Client: The target is the putative cysteine-rich protein YhjQ from Pseudomonadaceae: METPREACLEACRACIEACSRLVSESRLDESGEDLERCVELGRECADTCLVMTELVTAESPQAAPFGHFCATLCRLCAQECQRHDPDWCLACADACEACARLCGSVARAA

The starting design is a nanobody: QVQLVESGGGMVQPGGSLRLSCAASGFTFNDIFESWVRRAPGKGPEWVSVIMVRSGTTSYADSVEGRFTISRDNAKNTLYLQMNSLKPEDTALYYCARVDYVSERRFEFYWGQGTQVTVSS

How does it sit?

Consultant: It lies across the target's helices. Binder Phe33, Trp47, Val50 and Met52 cover a hydrophobic patch around target Phe66 and Phe69, while CDR3 reaches target Asp47, Leu50, Val51 and Leu55. Numbering is sequential along each chain, not an antibody scheme. All structures and binding changes here are computed, and none is confirmed by measurement.

Client: Binder Ser59 touches target Phe69, Tyr101 hydrogen-bonds to target Asp47, and Phe107 rests on target Leu50, Val51 and Glu54. Do S59D, Y101T and F107Y together favour binding?

Consultant: They are predicted to disfavour it. No reliable pose emerges, so contacts cannot show which edit is responsible.

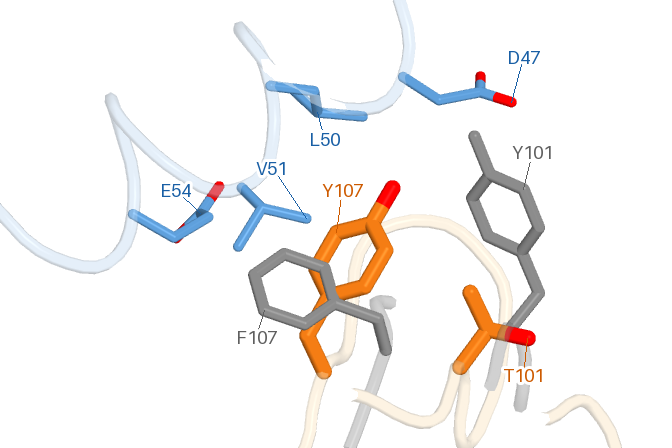
F107Y and Y101T near target Asp47, Leu50, Val51 and Glu54, with old side chains gray, new ones orange and target residues blue. Only one of the repeated predictions is pictured each time, with dashes for its possible hydrogen bonds; the discussion ignores those that don't recur across predictions.

Client: Binder Arg54, in CDR2, grazes target Glu40 and Glu44. Would R54N bind better or worse?

Consultant: About the same, by prediction. Asparagine grazes the same pair, suggesting the charge adds little here. The edit is not kept.

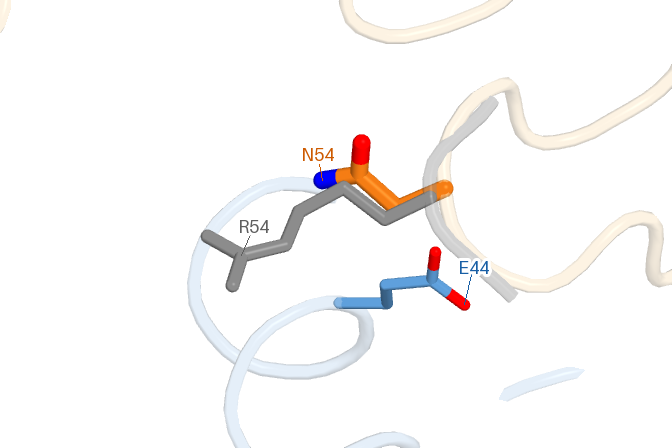
R54N beside target Glu44.

Client: In CDR2, Val50 and Met52 meet target Phe69, and Met52 also meets target Glu44 and Leu73. If I introduce V50F, M52L and R54T, does binding go down?

Consultant: Yes, predicted binding drops, with no dependable pose. Phenylalanine may crowd the patch, though that edit is not isolated.

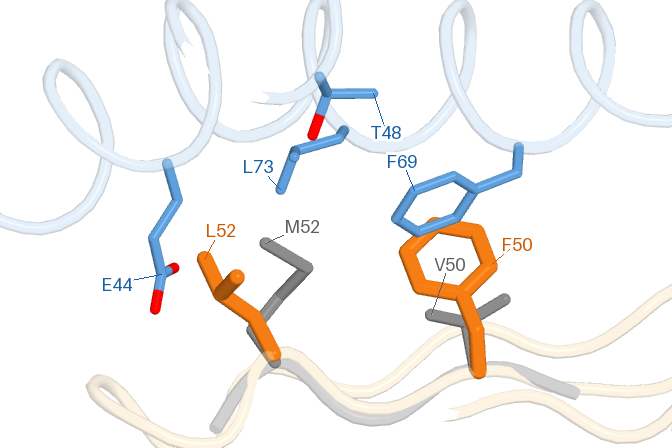
M52L and V50F laid onto the earlier pose, near target Glu44, Phe69 and Leu73.

Client: Binder Ser55 touches target Glu40 and hydrogen-bonds to target Glu44. Good or bad: S55V, with F107K replacing the ring on target Leu50 and Val51?

Consultant: Bad, in the prediction, and the placement is uncertain. Losing a hydroxyl and putting charge on a hydrophobic surface could both hurt.

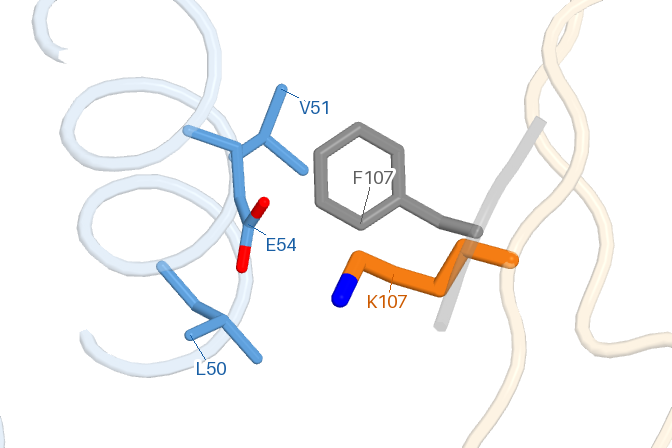
F107K laid onto the earlier pose, near target Leu50, Val51 and Glu54.

Client: Binder Thr57 skims target Leu41, Glu44, Leu73 and Leu76. Is T57F, together with R54N and F107K, better, worse or the same?

Consultant: Worse, as modelled, again without a settled pose. R54N alone is neutral, so suspicion falls on the other two.

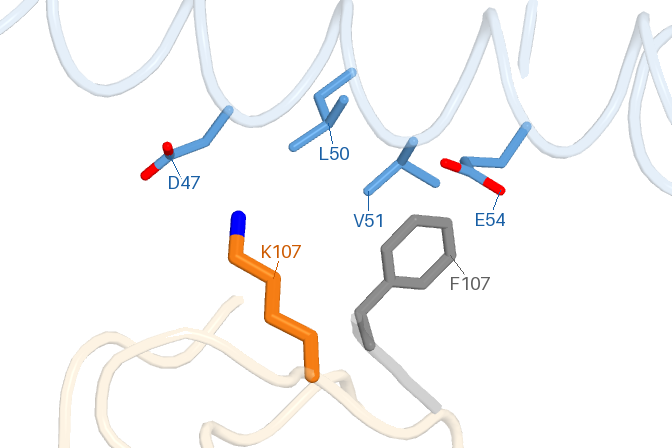
F107K laid onto the earlier pose, near target Asp47, Leu50, Val51 and Glu54.

Client: Do D31V, Y101G and V102P favour binding? Of these binder positions, only Tyr101 has a steady contact, with target Asp47.

Consultant: They are predicted to make no real difference and are not kept. None of the new residues holds a contact, and binder Ser59 leaves target Phe69. The tyrosine's hydrogen bond seems dispensable here.

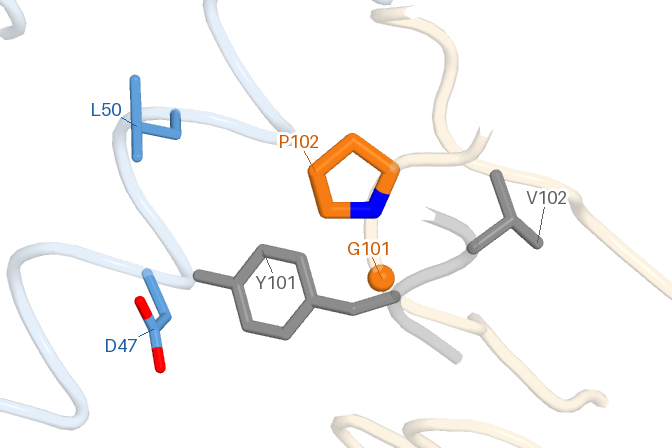
Y101G and V102P near target Asp47 and Leu50.

Client: Would S55H and T57A, replacing two binder hydroxyl groups near target Glu44, bind better or worse?

Consultant: Worse is the prediction, with no trustworthy pose. Both variants replacing Ser55 fare worse, so its small hydrogen-bonding side chain may matter, though neither changes it alone.

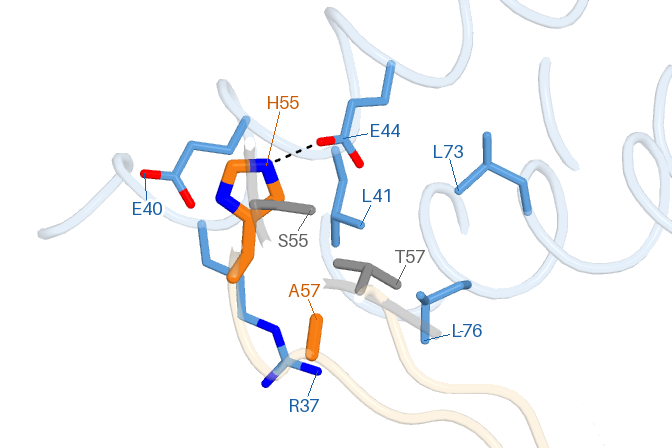
S55H and T57A near target Glu40, Leu41, Glu44 and Leu73.

Client: Binder Ser59 touches target Phe69, while Arg105 has no steady partner. With S59N and R105N, does binding go down?

Consultant: No, predicted binding holds steady. Asn59 touches target Phe69 and Thr72, and Asn105 brushes target Glu54, but binder Phe109 loses target Val51. These may cancel, and the start remains the best design so far.

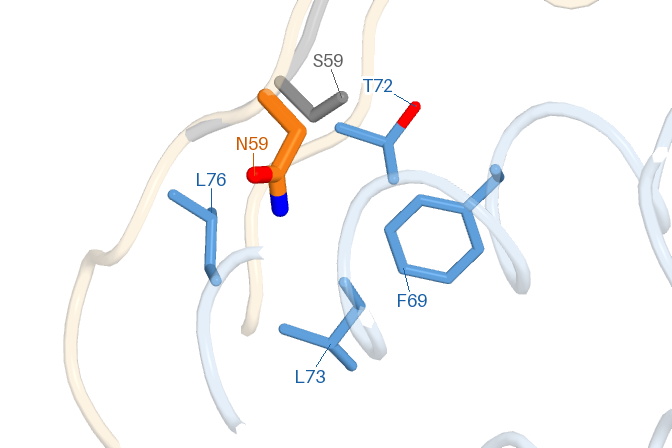
S59N near target Phe69, Thr72, Leu73 and Leu76.

Client: In CDR1, Ile32 lies against target Asp47; in CDR2, Val53 has no steady contact. Good or bad: I32L with V53R?

Consultant: Good, with a large predicted gain, and both carry forward. Leu32 reaches target Glu44 as well as Asp47, while Arg53 brushes Glu44. Binder Arg54 gains packing and a backbone hydrogen bond with that glutamate, and binder Arg105 meets target Leu50. Better shape and positive charge near an acidic stretch could both contribute.

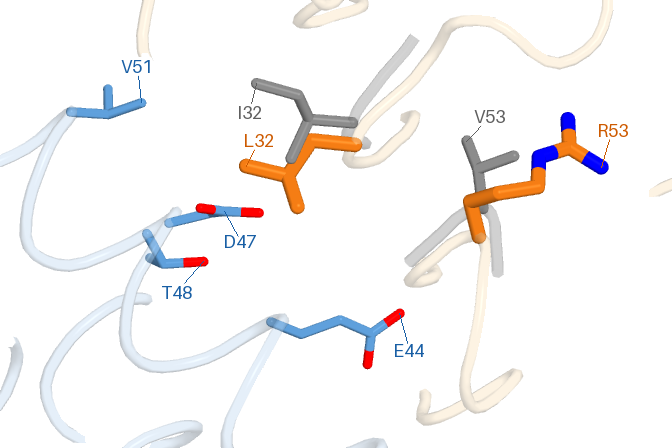
I32L and V53R near target Glu44, Asp47, Thr48 and Val51.

Client: Binder Phe33 sits against target Phe66 and Phe69. Is F33L better, worse or the same as the best design so far?

Consultant: Better, by prediction, and it is kept. Leucine touches the same two rings, so the contacts don't explain the gain; perhaps a smaller hydrophobic group fits more easily.

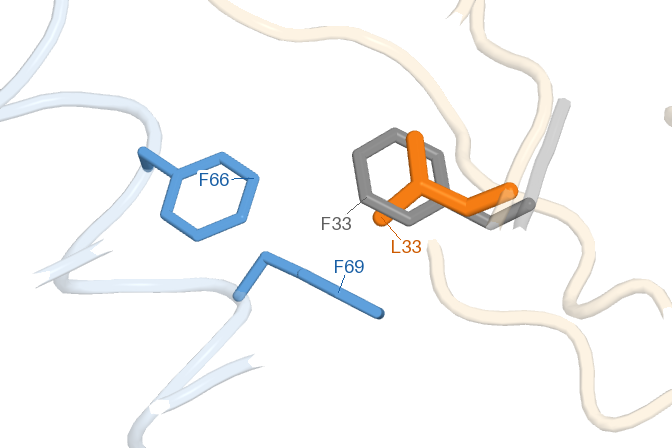
F33L beside target Phe66 and Phe69.

Client: Binder Tyr101 now packs against target Asp47 as well as hydrogen-bonding to it, and Phe107 covers target Asp47, Leu50 and Val51. Do Y101W and F107P favour binding?

Consultant: They strongly disfavour predicted binding, leaving no reliable pose. Proline removes a broad packing surface and may distort CDR3, while tryptophan may be too bulky.

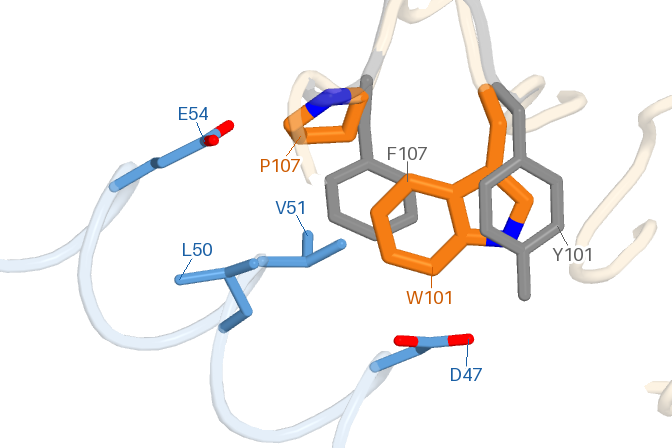
F107P and Y101W laid onto the earlier pose, near target Asp47, Leu50, Val51 and Glu54.

Client: Binder Arg53, Tyr101 and Arg105 meet target Glu44, Asp47 and Leu50 respectively, the first only lightly. Would R53V, Y101R and R105T bind better or worse?

Consultant: Worse, as computed. Arg101 forms a salt bridge with target Asp47, but Val53 loses contact, Thr105 only skims target Leu50 and Glu54, and binder Arg54 loses its backbone hydrogen bond. Those losses may outweigh the bridge.

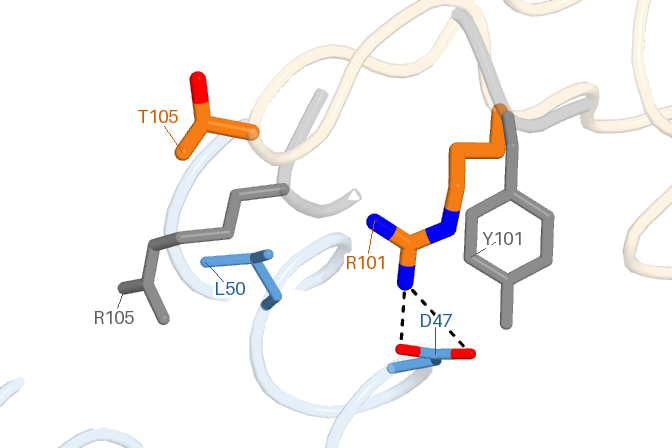
R105T and Y101R near target Asp47 and Leu50.

Client: Binder Leu32 and Tyr101 contact target Asp47, and Leu33 contacts target Phe66 and Phe69. With L32K, L33W and Y101N, does binding go down?

Consultant: Yes, it is predicted to drop sharply, with no convincing pose. Tryptophan may overfill a site where leucine beats phenylalanine, but the edits cannot be separated.

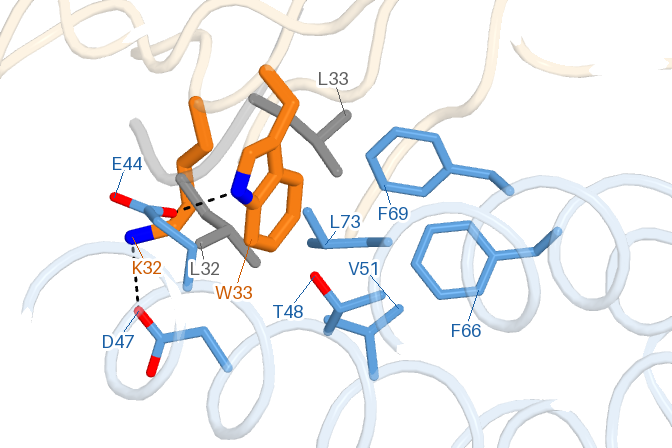
L33W and L32K near target Glu44, Asp47, Phe66 and Phe69.

Client: In CDR3, Val99 grazes target Val51, Tyr101 bonds to target Asp47, and Glu104 has no steady partner. Good or bad: V99I, Y101R and E104G?

Consultant: Good, in the prediction, and all three carry forward. Ile99 packs against target Val51 and Phe66, Arg101 makes a salt bridge to target Asp47, and Gly104 has no steady contact. Framework Trp47 gains a hydrogen bond to target Gln62. Fuller packing and charge pairing plausibly share the credit.

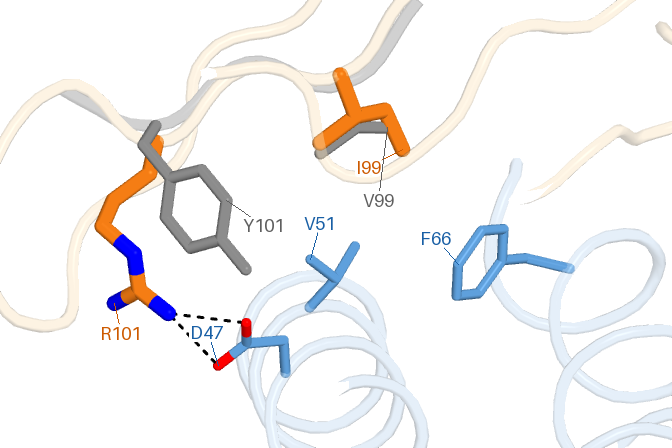
V99I and Y101R near target Asp47, Val51 and Phe66.

Client: Binder Phe107 covers target Asp47, Leu50 and Val51. Is F107Y alone better, worse or the same?

Consultant: Worse, as modelled, although tyrosine keeps those contacts and adds a hydrogen bond to Asp47. Stripping water from its hydroxyl may cost more than the bond returns.

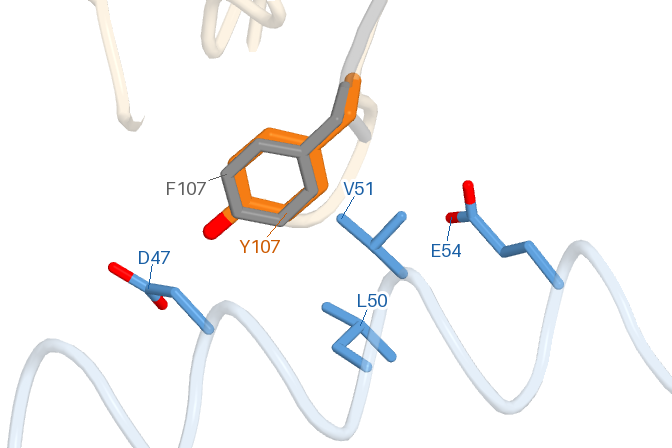
F107Y near target Asp47, Leu50, Val51 and Glu54.

Client: Binder Val50 and Met52 still lie on target Phe69, with Met52 also reaching target Glu44 and Leu73. Do V50F and M52H favour binding?

Consultant: They are predicted to disfavour it heavily, and the pose is unresolved. Crowding at position 50 is again plausible, as is a poor fit of polar histidine in place of flexible methionine.

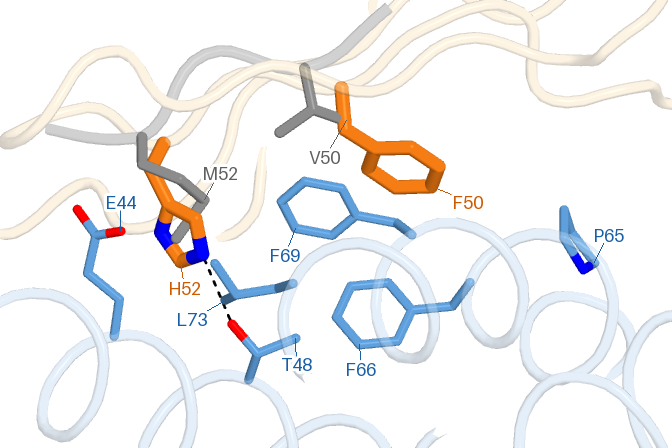
M52H and V50F laid onto the earlier pose, near target Glu44, Phe66, Phe69 and Leu73.

Client: Binder Phe109 rests on target Val51 and Leu55. Would F109T bind better or worse?

Consultant: Worse, by prediction. Threonine makes no steady contact, probably being too short to reach that hydrophobic pair.

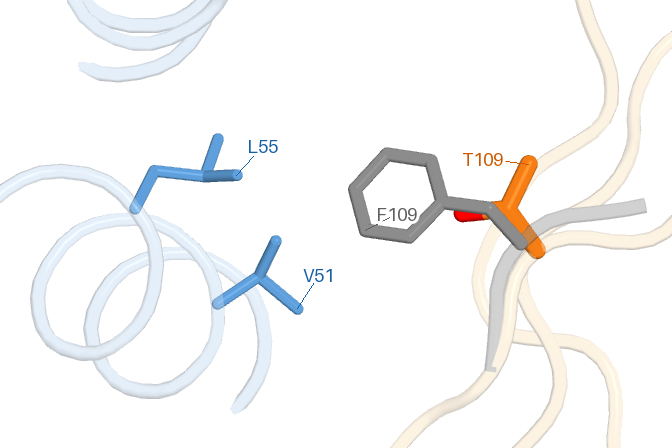
F109T near target Val51 and Leu55.

Client: Binder Arg101 pairs with target Asp47. If I introduce R101G, does binding go down?

Consultant: Yes, predicted binding falls steeply. The salt bridge vanishes, and binder Phe109 loses target Val51. Glycine is tolerated in the earlier variant replacing tyrosine, so the loss probably reflects what arginine adds to this design.

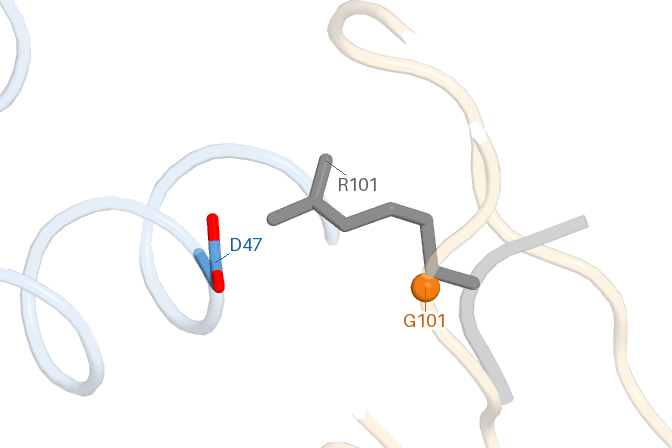
R101G beside target Asp47.

Client: Good or bad: V50G, removing the binder side chain that presses on target Phe69?

Consultant: Bad, with a large predicted loss. Glycine hardly reaches that ring. Binder Trp47 now touches it but loses its hydrogen bond to target Gln62, and binder Arg54 loses its hold on target Glu44. A cavity may shift the whole interface.

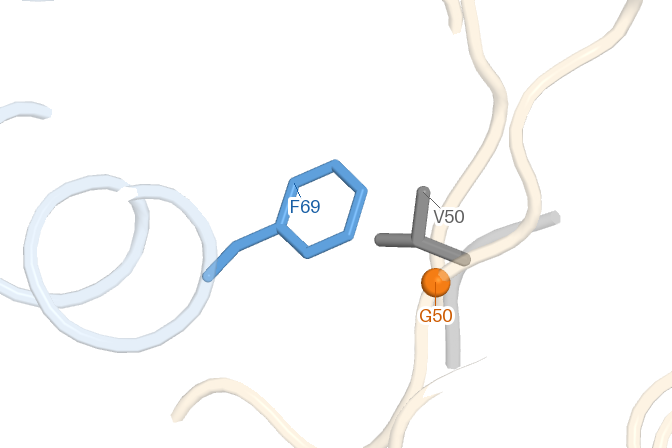
V50G beside target Phe69.

Client: Which design comes out best overall?

Consultant: The one carrying I32L, F33L, V53R, V99I, Y101R and E104G: QVQLVESGGGMVQPGGSLRLSCAASGFTFNDLLESWVRRAPGKGPEWVSVIMRRSGTTSYADSVEGRFTISRDNAKNTLYLQMNSLKPEDTALYYCARIDRVSGRRFEFYWGQGTQVTVSS

It is predicted to bind far better than the start, with moderate confidence in the modelled interface.

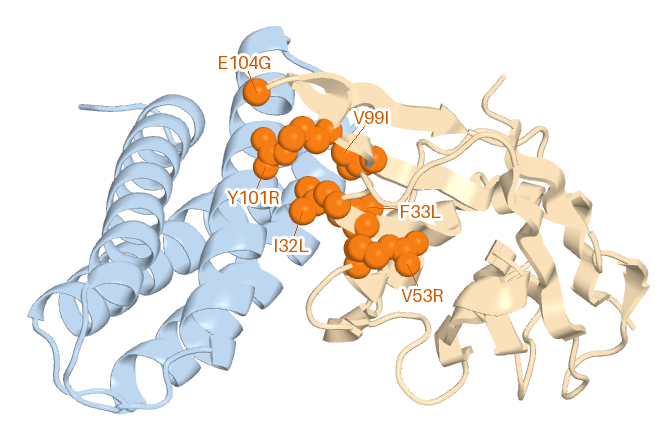
The final complex, with the target pale blue, the binder pale orange and side chains that differ from the start as orange spheres.

Client: What does this target want from a binder?

Consultant: The predictions favour medium-sized hydrophobic side chains against target Phe66 and Phe69, supplied by binder Leu33, Val50, Met52 and Ile99. They favour phenylalanines at binder positions 107 and 109, over target Leu50, Val51 and Leu55. Along the acidic stretch, they favour binder Arg101 paired with target Asp47, and hydrogen bonds from binder Ser55 and Arg54 to target Glu44. Binder Leu32 and Arg53 are favoured there as a pair.

They argue against cutting binder Val50 or Arg101 down to glycine, shortening Phe109 or adding a hydroxyl to Phe107. Bulky rings at 33 or 50, lysine or proline at 107, and replacing Ser55 also look unfavourable, though that evidence comes mostly from combined edits.